Interviewer: The target is an Arm DNA-binding domain-containing protein from Bacteroidales, possibly just one domain of it.

Target sequence: MATFKAIVLKTEKHLKQDGTTNIKIRIYHNGSTQYIATKHYIEPNLLLNSGNITETAPFAEKLNFDLTNTIQEFRSVVIGLGTKRLSLMSCIEVKDHISAAMEPEYEFIDFVNYSQKIIEKTKKRENI

Starting binder sequence: GESEEEFEERIKRELRKVGAPESVVDALDPNLSLEAAREAFRKYKLSKKRKREILKILREFVGDEFDEDLEDIIGEINQ

Predicted structure:
């Protein structure tokens, strides 16, 4: 089974000028490591080795909740693949599958926008 | 599949197999491993082949966010 953990990378290239870094989800699978970026940034020392944000950090409870939910979503996607298929996949294939699964809301929004665009063209209506 | 602890222990065993200094084995962490390797490469007279074997193992552990750092270290070995 693929495993997931919140991590921060602390090298100079990973730090913003304000000293914060992106919180990533590290994926272990079939002998290698991959990363998926979250939208969250934090001062690096506030993320513990456990993958939990220290209780003294600003917004710790909400951030821990959001990270837990993200990891659970990734686990749900991987469980949906099934054990047999998962065992044959590389870590990068798992990362790519999870990334694709996390975008379905864009596909719905794009369909609605596309449909509206087609309707407008058919009516030959001028936009200002 | 491997737990995080099982993965780490396997990487440590592989490092020991190729003769990595214990300072590299003990510092196994995505944020520390490559600097520990640089320090060990400066401190000990390791062959270029052994250095490359150590970096190959560390690449699997640290992952794709460190590919540039790994290429820098490989360049240092070749000097």
């Amino acid at each position: 089974m693929a495993t997931f953990k919140a991590i921060v990378l602390k090298t100079e290239k990973h730090l913003k000028q304000d000293g914060t870094t992106n919180i990533k989800i590290r994926i272990y699978h079939n002998g290698s490591t991959q990363y998926i970026a979250t939208k969250h940034y934090i001062e690096p020392n506030l993320l513990l080795n456990s993958g939990n944000i220290t209780e003294t950090a600003p917004f710790a409870e909400k951030l821990n909740f959001d990270l837990t939910n993200t990891i659970q979503e990734f686990r749900s996607v991987v469980i949906g693949l099934g054990t047999k298929r998962l065992s044959l996949m590389s870590c990068i294939e798992v990362k790519d599958h999870i990334s694709a699964a996390m975008e379905p809301e864009y596909e719905f929004i794009d369909f609605v926008n596309y449909s509206q665009k087609i309707i407008e063209k058919t009516k030959k209506r001028e936009n200002i | 599949g491997e737990s995080e602890e099982e993965f780490e222990e396997r990487i440590k065993r592989e490092l020991r197999k190729v003769g990595a200094p214990e300072s590299v084995v003990d510092a196994l962490d995505p944020n520390l491993s490559l600097e520990a390797a640089r320090e060990a490469f400066r401190k000990y007279k390791l062959s270029k082949k052994r250095k490359r074997e150590i970096l190959k193992i560390l690449r699997e552990f640290v992952g794709d966010e460190f590919d540039e750092d790994l290429e820098d270290i490989i360049g240092e070995i070749n000097q």

Designer: Every structure and binding effect here is inferred by computation, not observed.

Interviewer: What would you expect p.Arg10His/p.Phe61Thr/p.Asp64Lys in the binder to do to binding?

Designer: Probably weaken it greatly; no reliable complex is predicted. In the starting design, our incumbent, Arg10 only grazes the target's Gly31, but Phe61 rests against its Arg26 and Asp64 forms a salt bridge with its Lys95. Threonine offers less surface, and lysine could repel Lys95.

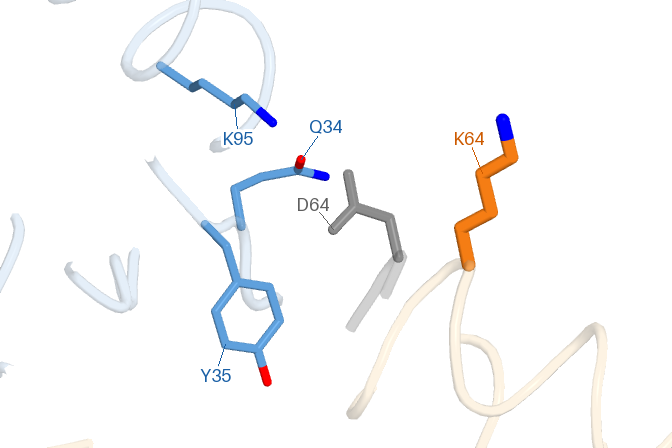
Binder p.Asp64Lys overlaid on the incumbent's pose near Gln34, Tyr35 and Lys95, with old side chains gray, new ones orange and target residues blue. These views use one predicted model apiece and draw its polar contacts as dashes; the description keeps to bonds found in a majority of the models.

Interviewer: In which direction does p.Pro30Glu/p.Glu60Tyr push binding?

Designer: Sharply downward, by prediction, with no trustworthy docking. Both original residues touch the target lightly. Pro30 lies in a loop near the target's Ile7 and Leu9, where a charge may be unwelcome, though the tyrosine could also contribute.

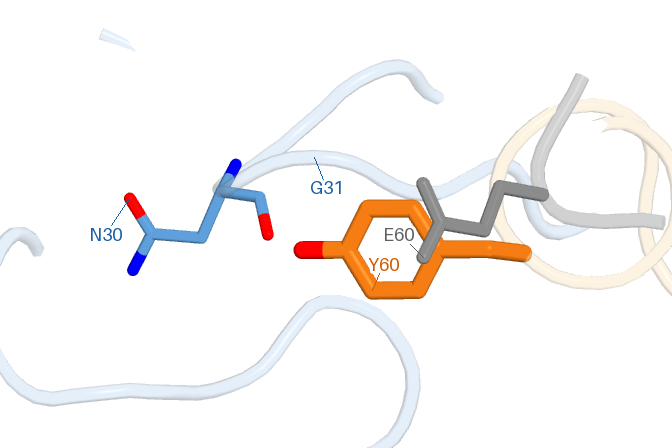
Binder p.Glu60Tyr overlaid on the incumbent's pose near target Asn30 and Gly31.

Interviewer: How would p.Pro30Arg/p.Phe61Asp change the interaction?

Designer: It would be expected to weaken it severely, leaving the arrangement uncertain. Arginine brings positive charge near the target's Arg26, while aspartate removes the ring that lies against that residue.

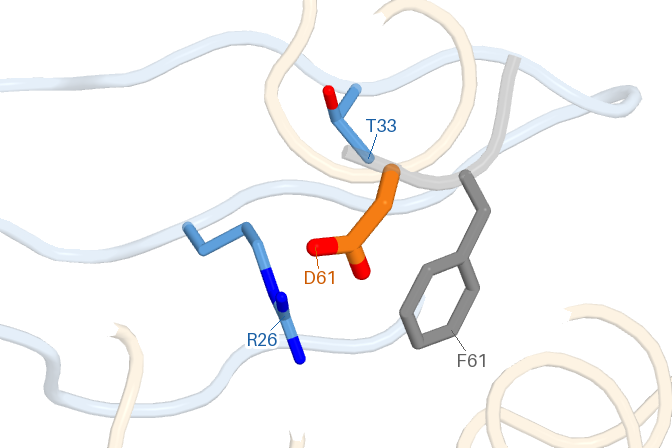
Binder p.Phe61Asp with target Arg26 and Thr33.

Interviewer: What do you expect from p.Glu2Leu/p.Glu65Asp?

Designer: Much weaker predicted binding, with no dependable complex. Glu2 is peripheral, but Glu65, in a loop, lies against the target's Leu9 and Tyr35, hydrogen-bonds to its His14 and pairs with its Lys24. Aspartate keeps the charge but may lack the reach.

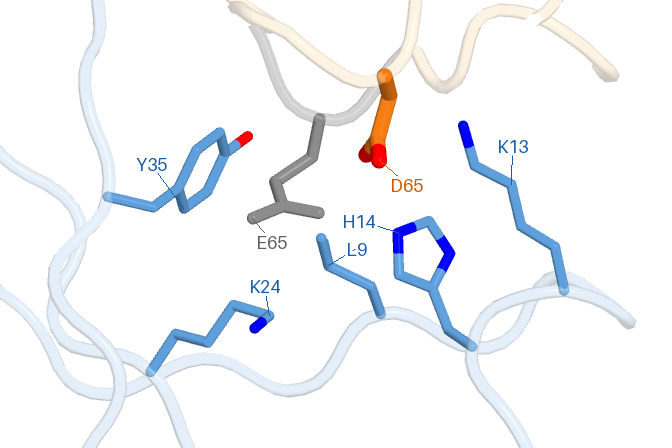
Binder p.Glu65Asp overlaid on the incumbent's pose near target Leu9, Lys13, His14, Lys24 and Tyr35.

Interviewer: Which way does p.Glu2Met/p.Ser3Asp/p.Phe7Ser push binding?

Designer: Far downward in the prediction, which finds no convincing placement. Glu2 and Ser3 offer little contact, whereas Phe7, on the first helix, covers the target's Tyr28, Gly31 and Ser32. Losing that ring is the likeliest cause.

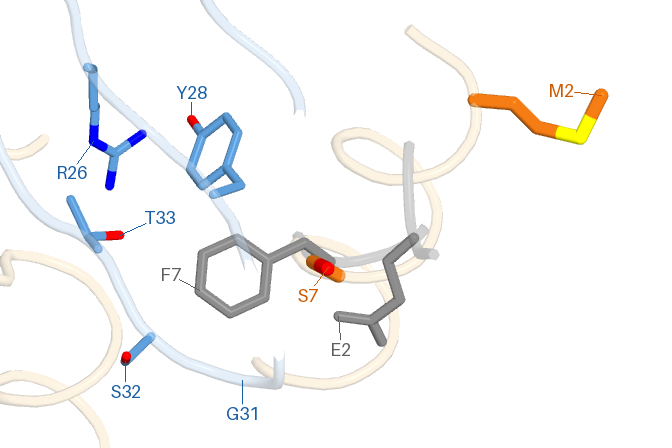
Binder p.Phe7Ser/p.Glu2Met overlaid on the incumbent's pose near target Arg26, Tyr28, Gly31, Ser32 and Thr33.

Interviewer: How would p.Phe7Tyr/p.Phe66Ile change things?

Designer: They would probably weaken binding greatly; the docking becomes unreliable. Tyrosine adds a hydroxyl beside the target's Tyr28 and Gly31. Isoleucine branches near the backbone and may fit poorly where Phe66 meets the target's Leu9, Thr11 and His14. Either could be responsible.

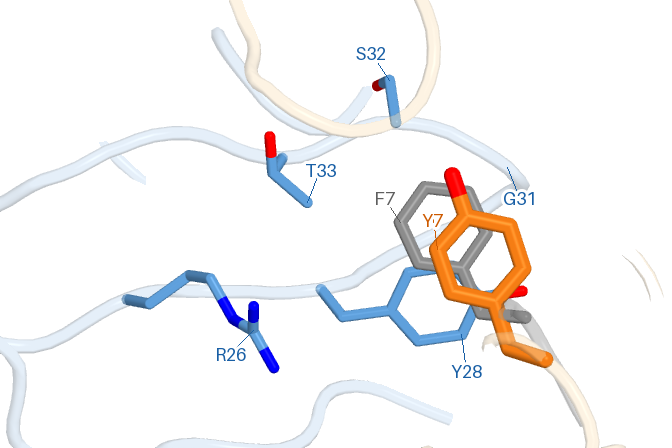
Binder p.Phe7Tyr with target Arg26, Tyr28, Gly31, Ser32 and Thr33.

Interviewer: What would p.Gly1Met/p.Phe61His do to binding, if anything?

Designer: Probably reduce it drastically, with no credible complex. Gly1 merely brushes the target's Met1. Histidine keeps a ring at binder position 61, but a smaller, more polar one that may sit less well against the target's Arg26.

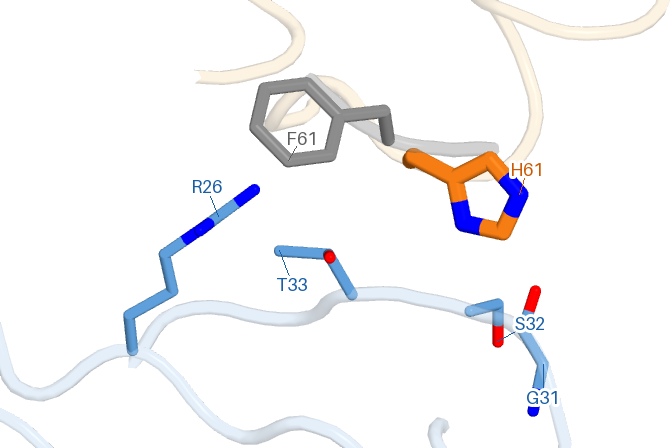
Binder p.Phe61His overlaid on the incumbent's pose near target Arg26, Gly31, Ser32 and Thr33.

Interviewer: In which direction does p.Glu2Ala/p.Glu65Asp move it?

Designer: Steeply downward, as modelled, again without a settled arrangement. Asp65 has now fared badly beside two different residues at position 2. That points toward the shortened side chain, although both candidates also lose Glu2.

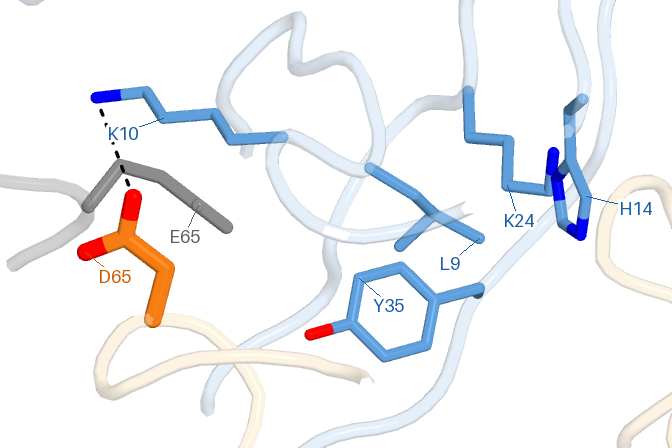
Binder p.Glu65Asp with target Leu9, Lys10, His14, Lys24 and Tyr35.

Interviewer: How would p.Glu2Gly/p.Pro30Leu/p.Glu68Met affect the interaction?

Designer: It would be much weaker by prediction, and no placement is dependable. All three original residues make only glancing contact, so the cause is unclear. Leucine might crowd the target's Ile7 and Leu9, and methionine removes a negative charge near its Lys13.

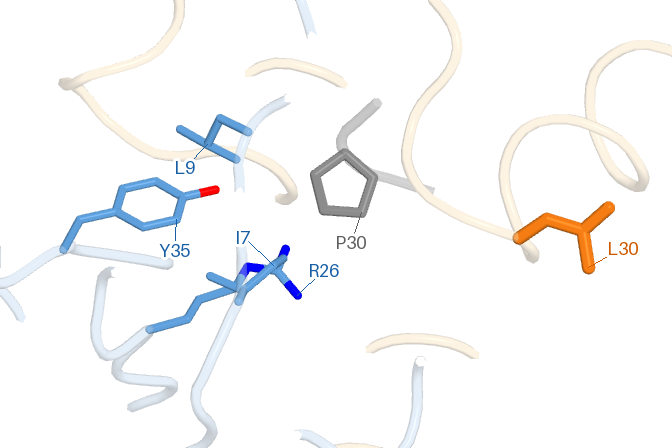
Binder p.Pro30Leu overlaid on the incumbent's pose near target Ile7, Leu9, Arg26 and Tyr35.

Interviewer: What do you expect of p.Glu60Ala/p.Asp64Tyr?

Designer: Probably a large loss of binding, with the docking unresolved. Glu60 only skims the target around Ser32. Tyrosine cannot reproduce Asp64's salt bridge to the target's Lys95, and adds bulk beside its Gln34.

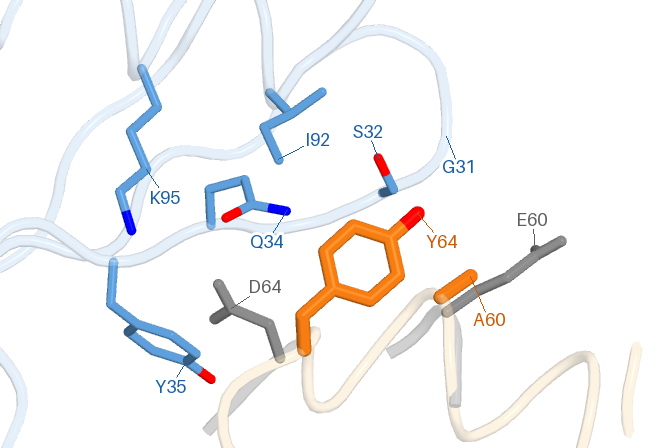
Binder p.Asp64Tyr/p.Glu60Ala with target Gly31, Ser32, Gln34, Tyr35, Ile92 and Lys95.

Interviewer: Where does p.Glu2Thr/p.Phe61Gln push binding?

Designer: Far downward, with no reliable complex predicted. Phe61 hydrogen-bonds to the target's Arg26 and Thr33 through backbone, which glutamine could also do. I infer that the large ring helps position this part of the fourth helix.

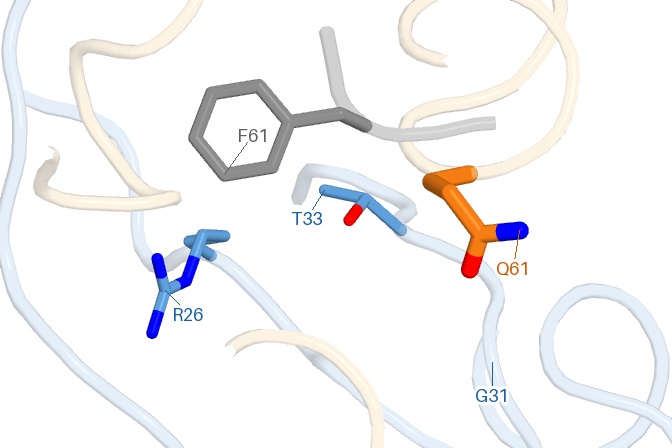
Binder p.Phe61Gln with target Arg26, Gly31 and Thr33.

Interviewer: How would p.Glu2Leu/p.Glu65Pro change the interaction?

Designer: It would likely weaken it severely; no convincing fit emerges. Proline cannot pair with the target's Lys24, and it constrains the loop's backbone. The starting design remains the incumbent.

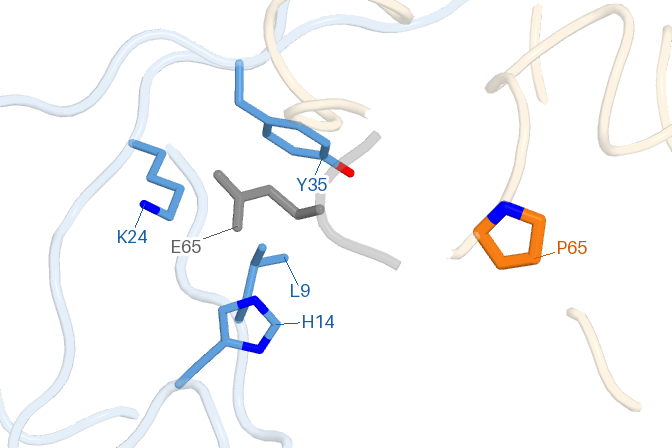
Binder p.Glu65Pro overlaid on the incumbent's pose near target Leu9, His14, Lys24 and Tyr35.

Interviewer: What would you expect p.Pro30Val/p.Phe66Met to do?

Designer: Probably strengthen binding, so this candidate becomes the incumbent. Val30 nestles against the target's Ile7 and Leu9, which proline only grazed. Met66 keeps contact with the target's Leu9 and Thr11, though not His14. A compact hydrophobic residue and a flexible one may suit this patch, but I cannot divide the credit.

Elsewhere, the binder's Glu4 switches its salt bridge from the target's Lys5 to Arg26, Glu2 replaces it in hydrogen-bonding to the target's Tyr28, and Asp64 loses its link to the target's Lys95.

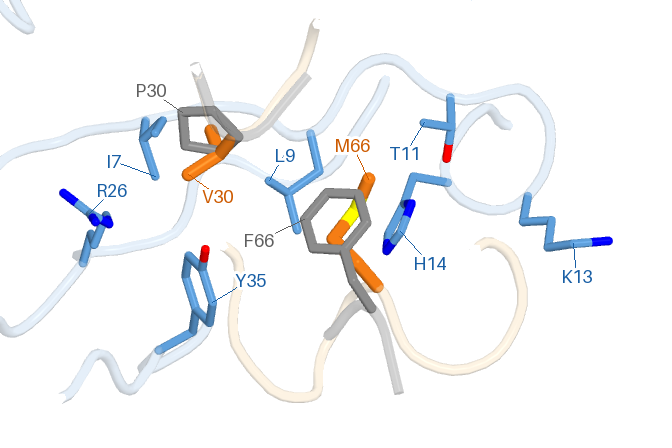
Binder p.Phe66Met/p.Pro30Val with target Ile7, Leu9, Thr11, Lys13, His14, Arg26 and Tyr35.

Interviewer: In which direction does p.Asn31Asp/p.Asp72Glu push binding?

Designer: Sharply downward, as computed, with no trustworthy complex. Asn31 hydrogen-bonds to the target's backbone at Val8 and Lys10, and aspartate lacks its side-chain donor. Lengthening Asp72 might also disturb its salt bridge with the target's Lys13.

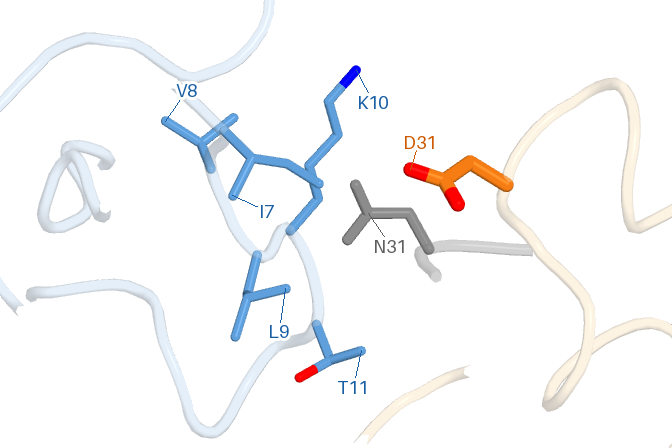
Binder p.Asn31Asp overlaid on the incumbent's pose near target Ile7, Val8, Leu9, Lys10 and Thr11.

Interviewer: How would p.Glu4Phe/p.Glu68Asp change the interaction?

Designer: It would strengthen it, by prediction, and both mutations carry forward. Phe4 gives up the salt bridge to the target's Arg26 but lies across Arg26, Tyr28 and Thr33, a surface plausibly suited to a ring. Asp68, on the fifth helix, stays against the target's Lys13 and gains a salt bridge to its Lys121. Either may drive the gain, which comes despite losing a backbone hydrogen bond between the binder's Glu2 and Tyr28.

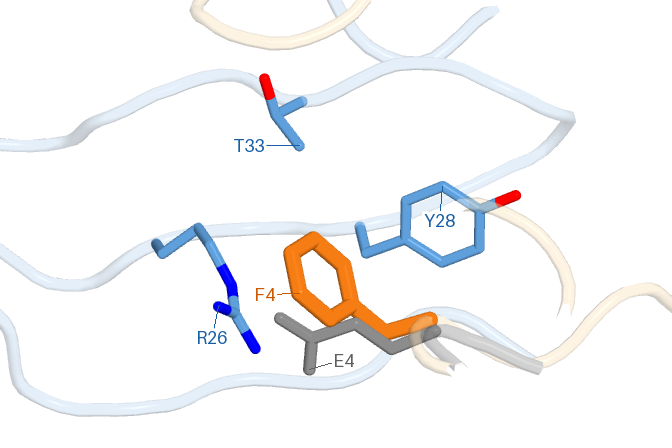
Binder p.Glu4Phe with target Arg26, Tyr28 and Thr33, the old binder overlaid on the new pose.

Interviewer: What might p.Glu2Gly/p.Phe7Tyr/p.Asp69Ser do to binding?

Designer: Probably weaken it greatly. Gly2 loses glutamate's remaining hydrogen bond to the target's Tyr28, while Tyr7 keeps the same neighbors. Ser69 hardly reaches the target's Thr11, whereas aspartate hydrogen-bonds to it and also contacts Lys13. Salt bridges from the binder's Glu65 and Asp68 to the target's Lys117 and Lys121 vanish too, so the cause may be shared.

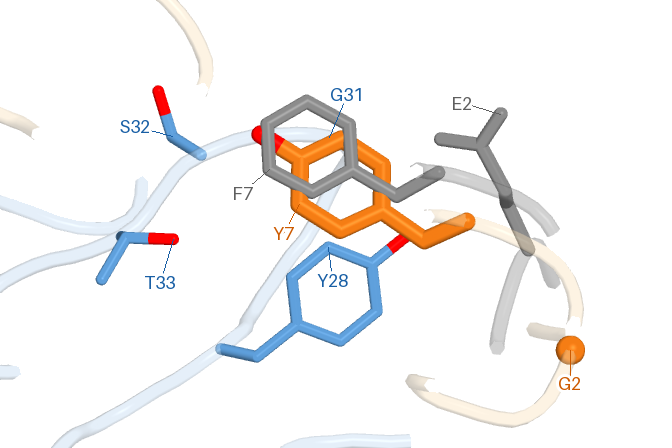
Binder p.Phe7Tyr/p.Glu2Gly with target Tyr28, Gly31, Ser32 and Thr33.

Interviewer: Which way does p.Glu2Asp/p.Phe61Tyr/p.Asp64Glu push it?

Designer: Upward, in the prediction, making this the incumbent. The contacts do not really explain why. Asp2 loses the hydrogen bond to the target's Tyr28. By now binder positions 61 and 64 only skim the target's Thr33 and Gln34, before and after mutation. The binder's Met66 gains contact with the target's Leu9, while Val62 loses a backbone hydrogen bond to the target's Tyr35. Unlike the earlier replacements at 61 and 64, these preserve the large ring and the negative charge.

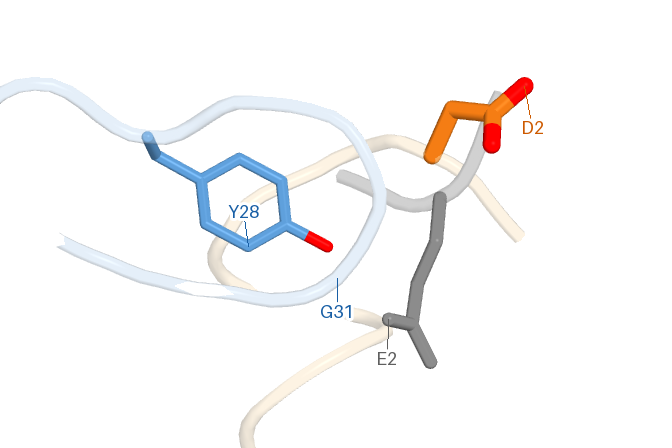
Binder p.Glu2Asp with target Tyr28 and Gly31.

Interviewer: How would p.Asp2Glu/p.Phe4Glu/p.Asp69Glu change the interaction?

Designer: It would be expected to weaken it greatly, and the binder shifts. Glu2 makes no lasting contact. Glu4 only brushes the target's Lys5 and Tyr28, giving up the ring's broad coverage. Glu69 keeps the hydrogen bond to the target's Thr11 but leaves its Lys13. New contacts from the binder's Val30 and Tyr61 apparently do not compensate. This supports a role for Phe4 without isolating it.

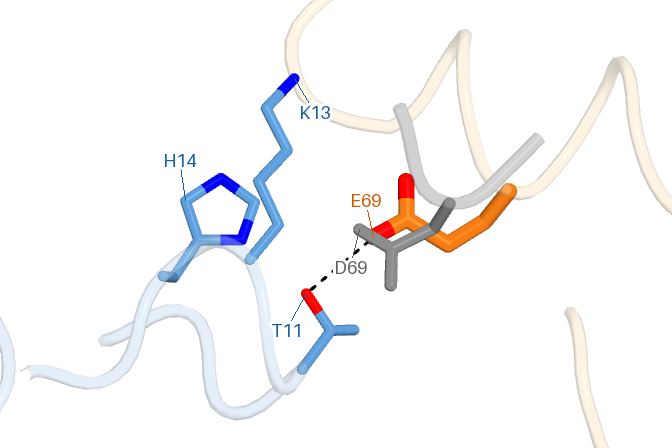
Binder p.Asp69Glu with target Thr11, Lys13 and His14.

Interviewer: What would you expect from p.Glu65Tyr/p.Asp68Gln?

Designer: Probably much weaker binding, although the contacts hardly show it. Tyr65 retains those with the target's Leu9, Tyr35 and His14 and adds one with its Lys24; Gln68 stays against its Lys13. Removing two negative charges beside a lysine-rich surface may be the cost.

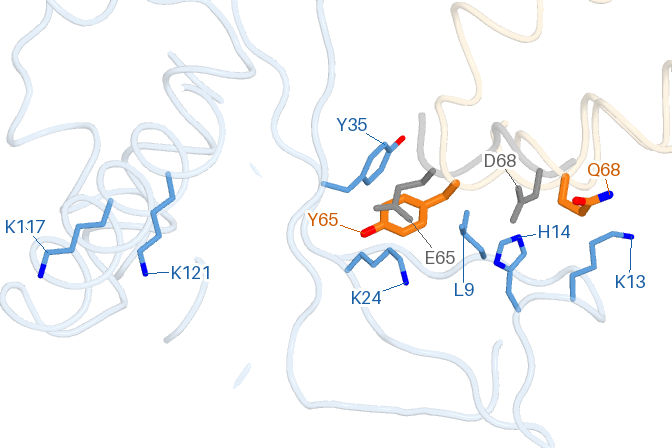
Binder p.Glu65Tyr/p.Asp68Gln with target Leu9, Lys13, His14, Lys24, Tyr35, Lys117 and Lys121.

Interviewer: Which design comes out best overall?

Designer: The one carrying p.Glu2Asp/p.Glu4Phe/p.Pro30Val/p.Phe61Tyr/p.Asp64Glu/p.Phe66Met/p.Glu68Asp. It is predicted to bind far better than the start, with a confidently modelled interface.

Final sequence: GDSFEEFEERIKRELRKVGAPESVVDALDVNLSLEAAREAFRKYKLSKKRKREILKILREYVGEEMDDDLEDIIGEINQ

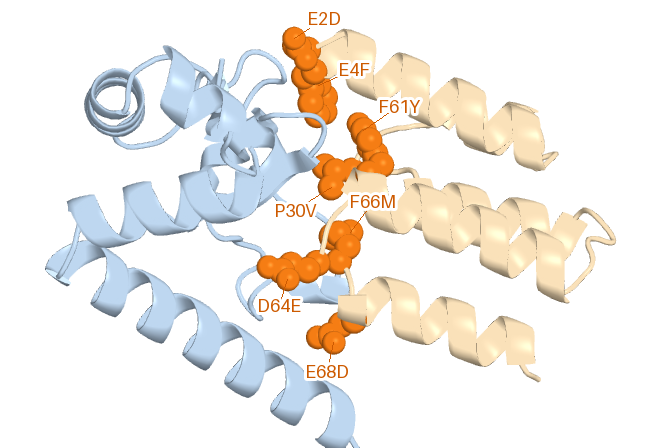
The final complex, with the target pale blue, the binder pale orange and side chains that differ from the start as orange spheres.

Interviewer: What does this target want from a binder?

Designer: The predictions favor three features. The first is phenylalanine at binder positions 4 and 7, covering the target's strand surface around Arg26, Tyr28 and Thr33. The second is hydrophobic contact with the target's Leu9 from compact Val30 and flexible Met66, with Asn31 hydrogen-bonding to the nearby target backbone. The third is a set of acidic side chains of suitable length: Glu65 against the target's Leu9 and Tyr35, Asp69 at its Thr11, and Asp68 and Asp72 at its Lys13. A large aromatic residue at binder position 61 and an acid at 64 also accompany every improvement, despite their slight final contacts.

The predictions disfavor charged residues or leucine at 30, smaller or non-aromatic residues at 61, and removing acids near the target's lysines. Even conservative mutations, such as p.Phe7Tyr, p.Asn31Asp and p.Glu65Asp, appear only in candidates predicted to bind much worse. Every candidate combines mutations, so these preferences for individual positions remain inferences.